# Tuning a minibinder against CutA1

The starting design is an 81-residue minibinder that rests its first and third helices against CutA1, a divalent ion tolerance protein from Methanohalophilus. Every structure and outcome here is computed, and none comes from a binding measurement.

Target sequence: MEFIIVYITTSDTVEARNIASELVSQGLVACVNMYPIRSVFMWEGEVNEDDEVVLFAKTTKNNFEPIRKLVRSIHSYELPAIVSWNIEGDSEFLEWISTSVSH

Starting design: GESAEEIRLRGIRIIFMKFNKVKRAHKRFRKKNSPETREELREAIAELQEAIREHGHYMLPEFLEEIKQMLQEIIEDFRNN

The predicted pose of the binder on its target:
Amino acid sequence: MEFIIVYITTSDTVEARNIASELVSQGLVACVNMYPIRSVFMWEGEVNEDDEVVLFAKTTKNNFEPIRKLVRSIHSYELPAIVSWNIEGDSEFLEWISTSVSH
Amino acid sequence: GESAEEIRLRGIRIIFMKFNKVKRAHKRFRKKNSPETREELREAIAELQEAIREHGHYMLPEFLEEIKQMLQEIIEDFRNN
């Protein structure tokens, strides 16, 4: 079983909390950390800066696609960042992730 | 047909899309107060208000109330400038 963090950027704290709540309540992730960030990106030919809120969601790799679909269905951006990477961790914590996500 | 869950999620998305549009229009208005930025902000506010009327019942009341409070602050800023 592979464990991952899913990284999702959002426009503000209310959107971040809504997405996090949906992900947890549907059993797709064990927990979500939320951090305020400052983002710099190119948009419509100009360099833009904005305040965003990033989500770090702890889950299993088999949940990535259901997560991506759910996030795309409620996310305000046309192209949200939804990326992931594999993690290693304390075995008891990883087991908690495994038992927390939907069967 | 679209399932009840799909309808709910789409309604929530519409509210967040319209709220993001209001926030962007408000920033442009604050950067340059012009007939164009005023009209853009006015239209975005009306669209969000309509989205809230139509879809707000899908959203958890706590989140909806936070959006309404932030919208009211933007409306007050618009009225005062």

Target residues are always labelled as such; all others belong to the binder. On helix 1, Leu9 and Arg13 lie against target residues between Leu70 and His75, Met17 meets target Ser76, and Phe16 covers target Val14, Glu15 and Asn18. Arg8, Lys23 and Lys27 form salt bridges with target Glu22, Asp12 and Asp50, respectively. On helix 3, Phe63, Ile67 and Met70 gather around target Val14, while Glu62 and Glu66 pair with target Arg17.

Each design is made from, and compared with, the current lead: the best design so far, initially the starting one.

## The helix 1 face and the charges around it

R13F+F16L changes Arg13, which lies against target Ser73 and Ile74 and hydrogen-bonds to the backbone of target His75, and Phe16, which covers target Val14, Glu15 and Asn18. The pair is predicted to be very harmful, and no reliable bound arrangement emerges. Phenylalanine cannot donate arginine's hydrogen bond, and leucine offers less surface than a ring, so either substitution could be responsible.

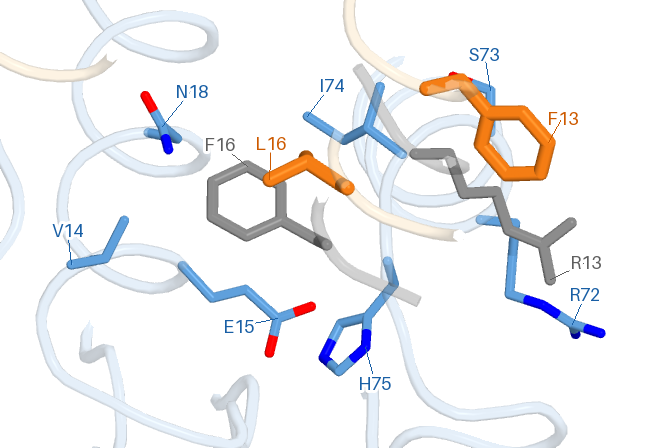
R13F+F16L near target Val14, Asn18, Ile74 and His75, with old side chains in gray, new ones in orange and target residues in blue. In every panel, a dashed line is a polar contact in that particular model; the description keeps to bonds found in a majority of the models.

In R13H+E62D+E66A, the same arginine is replaced along with the glutamates that pair with target Arg17. This too is predicted to be very harmful. His13 keeps arginine's contacts, but Asp62 makes no lasting contact and Ala66 touches only target Val14. Smaller shifts occur along helix 1, including Met17 leaving target Ser76. The lost salt bridges are a likely cause, since aspartate has a shorter reach and alanine has no charge.

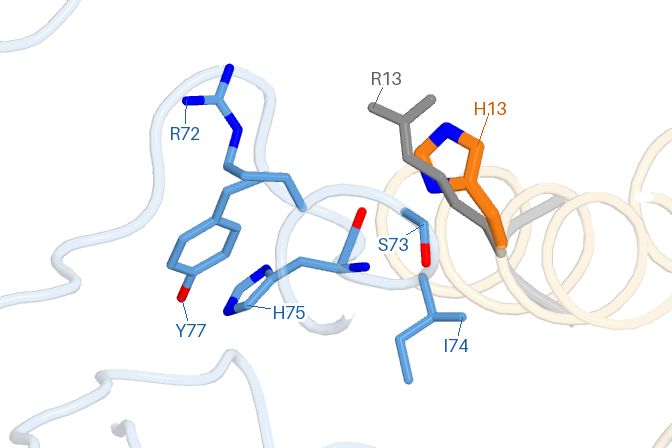
R13H beside target Ser73, Ile74 and His75.

I12R+L60N+E62Y replaces Ile12, which grazes target Asn18 and Glu22, the loop residue Leu60, which brushes target Ser21, and Glu62, a partner of target Arg17. The combination is predicted to be harmful. Arg12 gains a salt bridge to target Glu22, while Asn60 and Tyr62 have no stable partner. The new charge pair may not make up for the lost one.

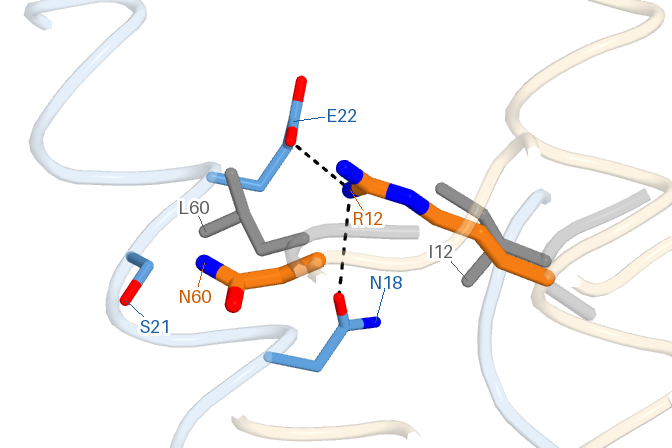
I12R+L60N with target Asn18, Ser21 and Glu22.

## The rim near target Ser21 and Glu22

E5Q+L60I neutralizes Glu5, which sits near the similarly charged target Glu22, and reshapes Leu60 beside target Ser21. These substitutions are predicted to be harmless but bring no gain, so they are not kept. Gln5 grazes target Gln26, and Ile60 touches target Ser21 only lightly. The repulsion at this edge probably costs little.

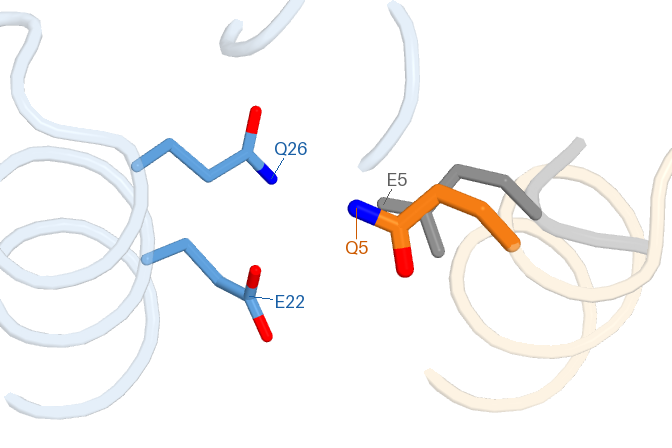
E5Q near target Glu22 and Gln26.

K32E+I52L+L60F alters the same leucine, together with Lys32 in a loop and Ile52 in helix 2, neither of which has a steady target contact. The result is predicted to be harmful. Phe60 still only skims target Ser21, and the other two stay off the interface. Elsewhere, Leu9 gains contact with target Ser73 and Glu62 loses its salt bridge to target Arg17, which suggests an indirect effect on how the binder sits.

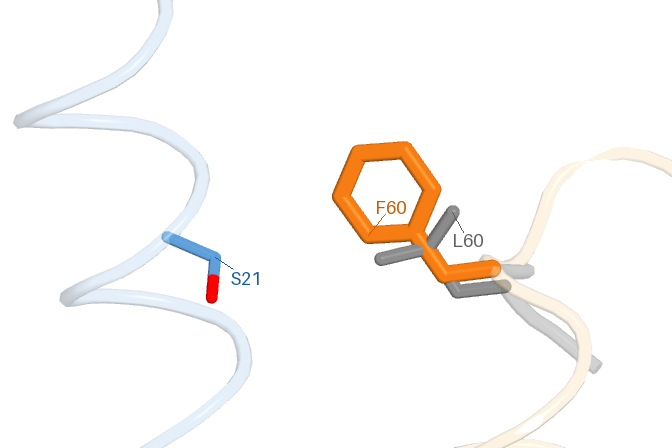
L60F next to target Ser21.

## The surface around target Val14, Arg17 and Asn18

K27N+E66F replaces Lys27, paired with target Asp50, and Glu66, which pairs with target Arg17 and leans on target Val14. It is predicted to be very harmful, leaving the binder without a dependable placement. Neither new side chain is charged, so lost salt bridges are a plausible cause, though the ring's bulk may also matter.

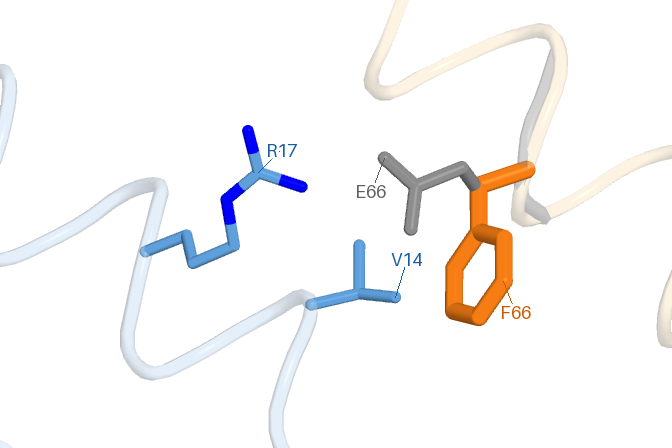
E66F beside target Val14 and Arg17.

With L9V+F16M, the changes fall on Leu9, which rests on target Leu70 and Ile74, and on Phe16 over target Val14, Glu15 and Asn18. The pair is predicted to be strongly harmful, and its contacts cannot be assigned with confidence. Both replacements are hydrophobic, which suggests that size and shape matter at one or both sites.

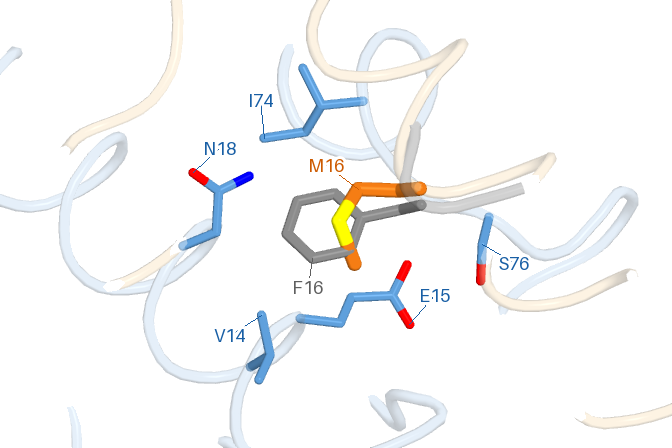
F16M among target Val14, Glu15, Asn18, Ile74 and Ser76.

I12K+E62W+I67V changes Ile12 near target Asn18 and Glu22, Glu62 opposite target Arg17, and Ile67 on target Val14. Together they are predicted to be harmful. Lys12 hydrogen-bonds to target Asn18 and pairs with target Glu22, but Trp62 merely lies against target Arg17, and the shorter Val67 hardly reaches target Val14. As with Arg12, gains on helix 1 seem to be outweighed by losses on helix 3.

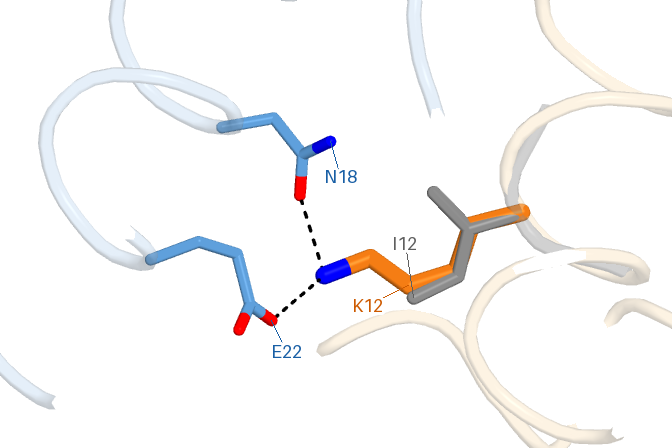
I12K with target Asn18 and Glu22.

R8F+F63L+E66R replaces Arg8 and Glu66, the partners of target Glu22 and Arg17, and Phe63, which spans target Val14, Arg17, Asn18 and Ser21. The predicted effect is very harmful, with no convincing complex. Lost salt bridges, a smaller side chain at 63 and a positive charge facing target Arg17 could all contribute.

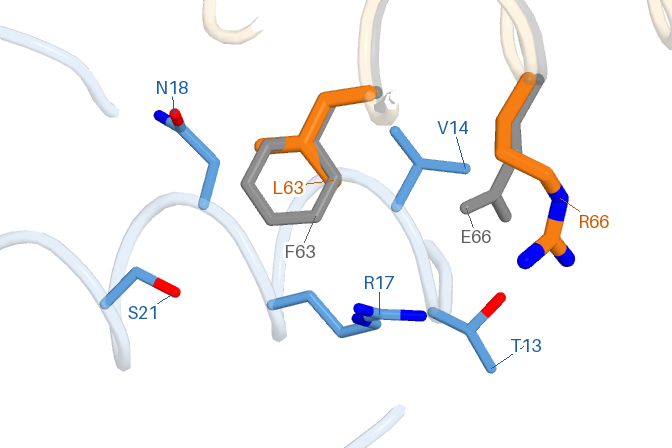
F63L+E66R near target Val14, Arg17, Asn18 and Ser21.

## The stretch from target Leu70 to Ser76

L9A+R13K trims Leu9, which rests on target Leu70 and Ile74, and swaps the arginine bonded to the backbone of target His75 for lysine. This design's substitutions are predicted to be harmful. Lys13 bonds instead to the backbone of target Arg72 and lies against target Ile74 and His75. Asn20 gains hydrogen bonds to target Ser11 and Ser76, and Glu5 is no longer close to target Glu22. Ala9, however, touches only target Ser73, so lost packing may outweigh these gains.

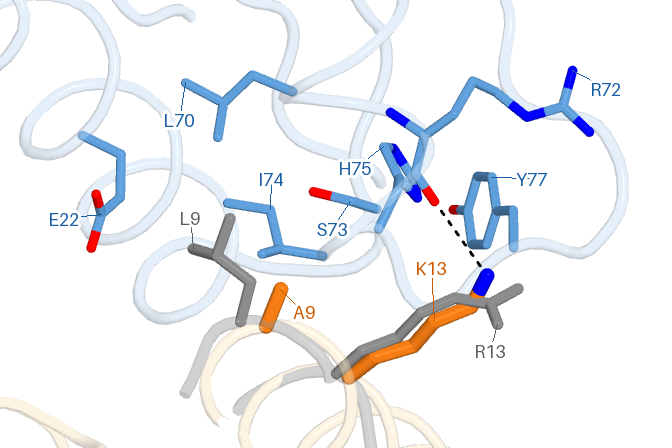
L9A+R13K beside target Leu70, Arg72, Ser73, Ile74 and His75.

L9N+R13K replaces the same two residues along target Leu70 to His75, this time with asparagine at 9. The pair is predicted to be helpful, and the design becomes the current lead. Asn9 hydrogen-bonds to target Ser73 and nestles against it and target Ile74. Lys13 again bonds to the backbone of target Arg72, and the Asn20 hydrogen bonds reappear. Only position 9 differs from the previous design, so asparagine accounts for the advantage over that one, probably by combining packing with a bond to the serine.

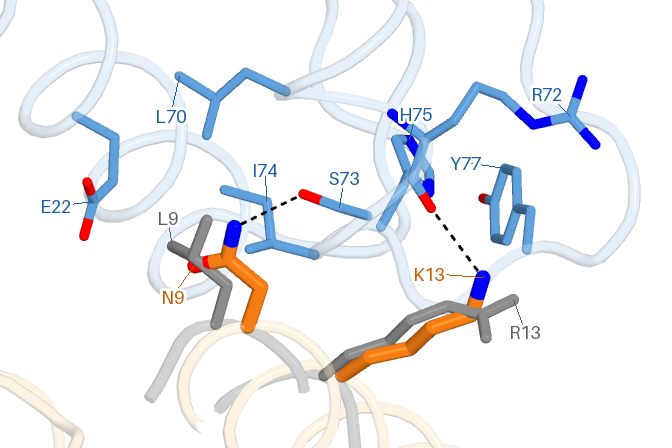
L9N+R13K beside target Leu70, Arg72, Ser73, Ile74 and His75.

With Asn9 and Lys13 carried forward, K13Y+F19K+K23Y changes the lysine bonded to target Arg72, along with Phe19, which grazes target Asp12, and Lys23, which pairs with that aspartate. The set is predicted to be very harmful, and the binder's position becomes uncertain. Tyrosine lacks lysine's charge and flexibility, which could matter at either site.

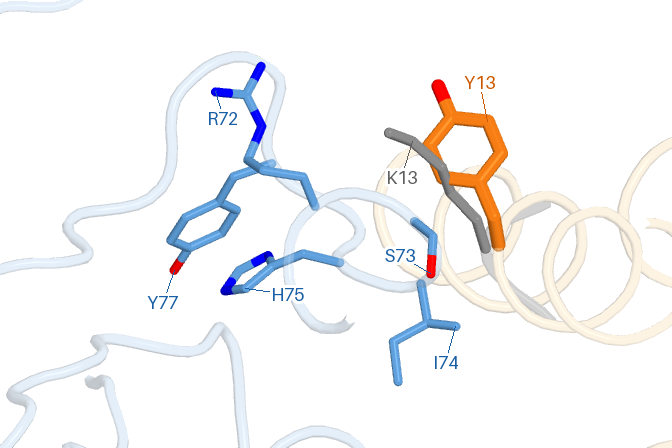
K13Y near target Arg72, Ser73, Ile74 and His75.

N9A+M17Q+A25G alters Asn9 on target Ser73 and Ile74, Met17 on target Ser76, and Ala25, which is off the interface. It is predicted to be harmful. Gln17 adds a hydrogen bond to the backbone of target Ser76, but Ala9 retains only packing against target Ser73, and Lys13 slips off that serine. Alanine again seems too small at 9, and glycine may also loosen helix 1.

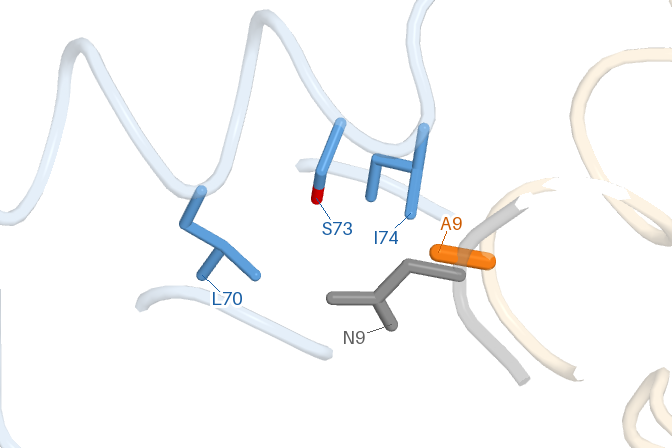
N9A with target Leu70, Ser73 and Ile74.

## Between target Val14 and Ser76

A4E+N9I+F16Y replaces Ala4, which has no steady partner, Asn9 at target Ser73 and Ile74, and Phe16 over target Val14, Glu15 and Asn18. These substitutions are predicted to be very harmful and yield no trustworthy complex. Isoleucine cannot make asparagine's hydrogen bond, and tyrosine's hydroxyl may fit poorly, but the effects cannot be separated.

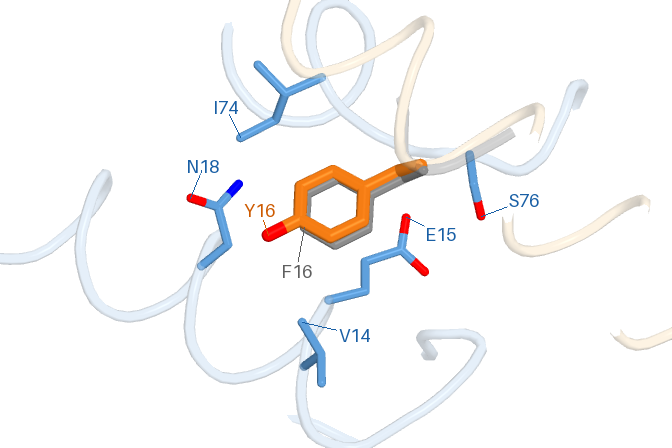
F16Y among target Val14, Glu15, Asn18, Ile74 and Ser76.

R10Q+M17Y changes Arg10, in light contact with target Ser73, and Met17, which lies on target Ser76. The pair is predicted to be harmful. Gln10 keeps the light contact, while Tyr17 only brushes target Ser76. A rigid ring may follow this loop less well than a flexible chain.

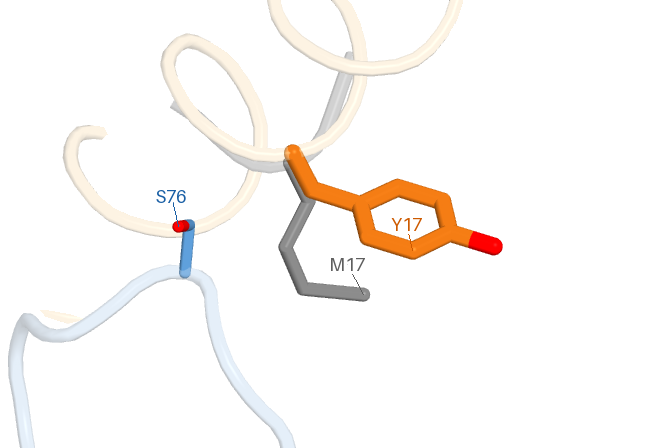
M17Y beside target Ser76.

K13L+F63A removes the amine bonded to the backbone of target Arg72 and the ring lying across target Arg17, Asn18 and Ser21. The outcome is predicted to be very harmful, with no reliable placement. Leucine's side chain cannot hydrogen-bond and alanine probably leaves a gap, so both contacting helices may be affected.

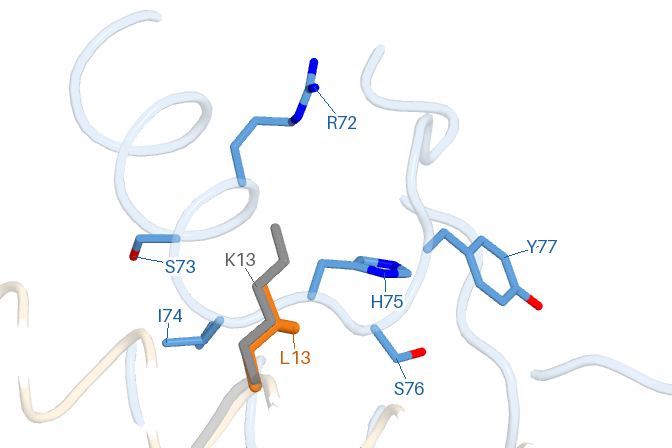
K13L, laid onto the earlier design's pose, with target Arg72 through Tyr77.

I14T+M17Q+F19H changes Ile14, which is off the interface, Met17 on target Ser76, and Phe19, which grazes target Asp12. The combination is predicted to be helpful, and all three substitutions join the current lead. Gln17 keeps the packing on target Ser76 and hydrogen-bonds to its backbone. His19 lightly touches target Asp12 and Val14, Thr14 makes no lasting contact, and Lys13 leaves target Ser73. The glutamine's bond is a plausible source of the gain, but M17Q is never tested alone and also appears in the harmful N9A+M17Q+A25G.

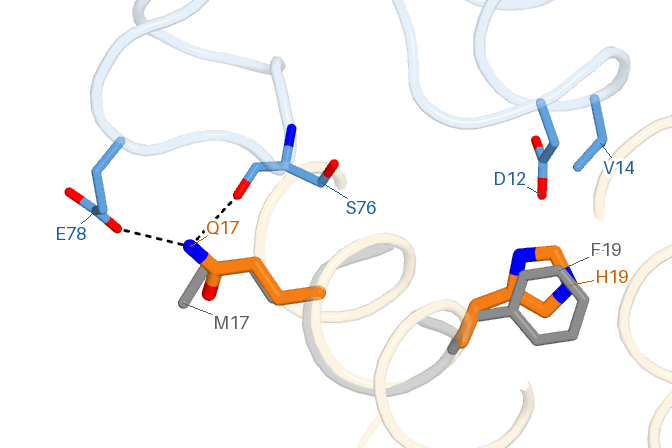
M17Q+F19H near target Asp12, Val14, Ser76 and Glu78.

## The whole interface

The best design overall carries L9N+R13K+I14T+M17Q+F19H. It is predicted to be far better than the starting design, and its interface is modelled with confidence.

Final design: GESAEEIRNRGIKTIFQKHNKVKRAHKRFRKKNSPETREELREAIAELQEAIREHGHYMLPEFLEEIKQMLQEIIEDFRNN

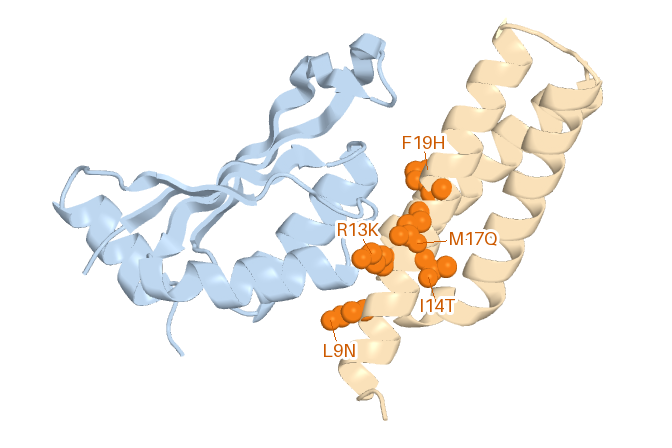
The final complex, with the target in pale blue, the binder in pale orange and side chains that differ from the start as orange spheres.

Along target Arg72 to Ser76, the predictions favor side chains that both pack and hydrogen-bond: Asn9 for target Ser73, Lys13 for the backbone of target Arg72, and Gln17 for the backbone of target Ser76. Asn20 supports them by bonding to target Ser11 and Ser76. For hydrophobic contact, the predictions favor keeping Phe16, Phe63 and Ile67 around target Val14, and Ile12 against target Ile74. Every design that replaces Phe16 or Phe63 fares far worse, although each has other substitutions too.

Around this core, the favored charges complement the target's: Glu62 and Glu66 for target Arg17, Arg8 for target Glu22, and Lys23 for target Asp12. The predictions argue against giving up either glutamate, and a new salt bridge from position 12 does not rescue the designs that lack Glu62. They also disfavor alanine at 9 and, on the evidence of combined substitutions only, a ring or leucine at 13 and tyrosine at 17.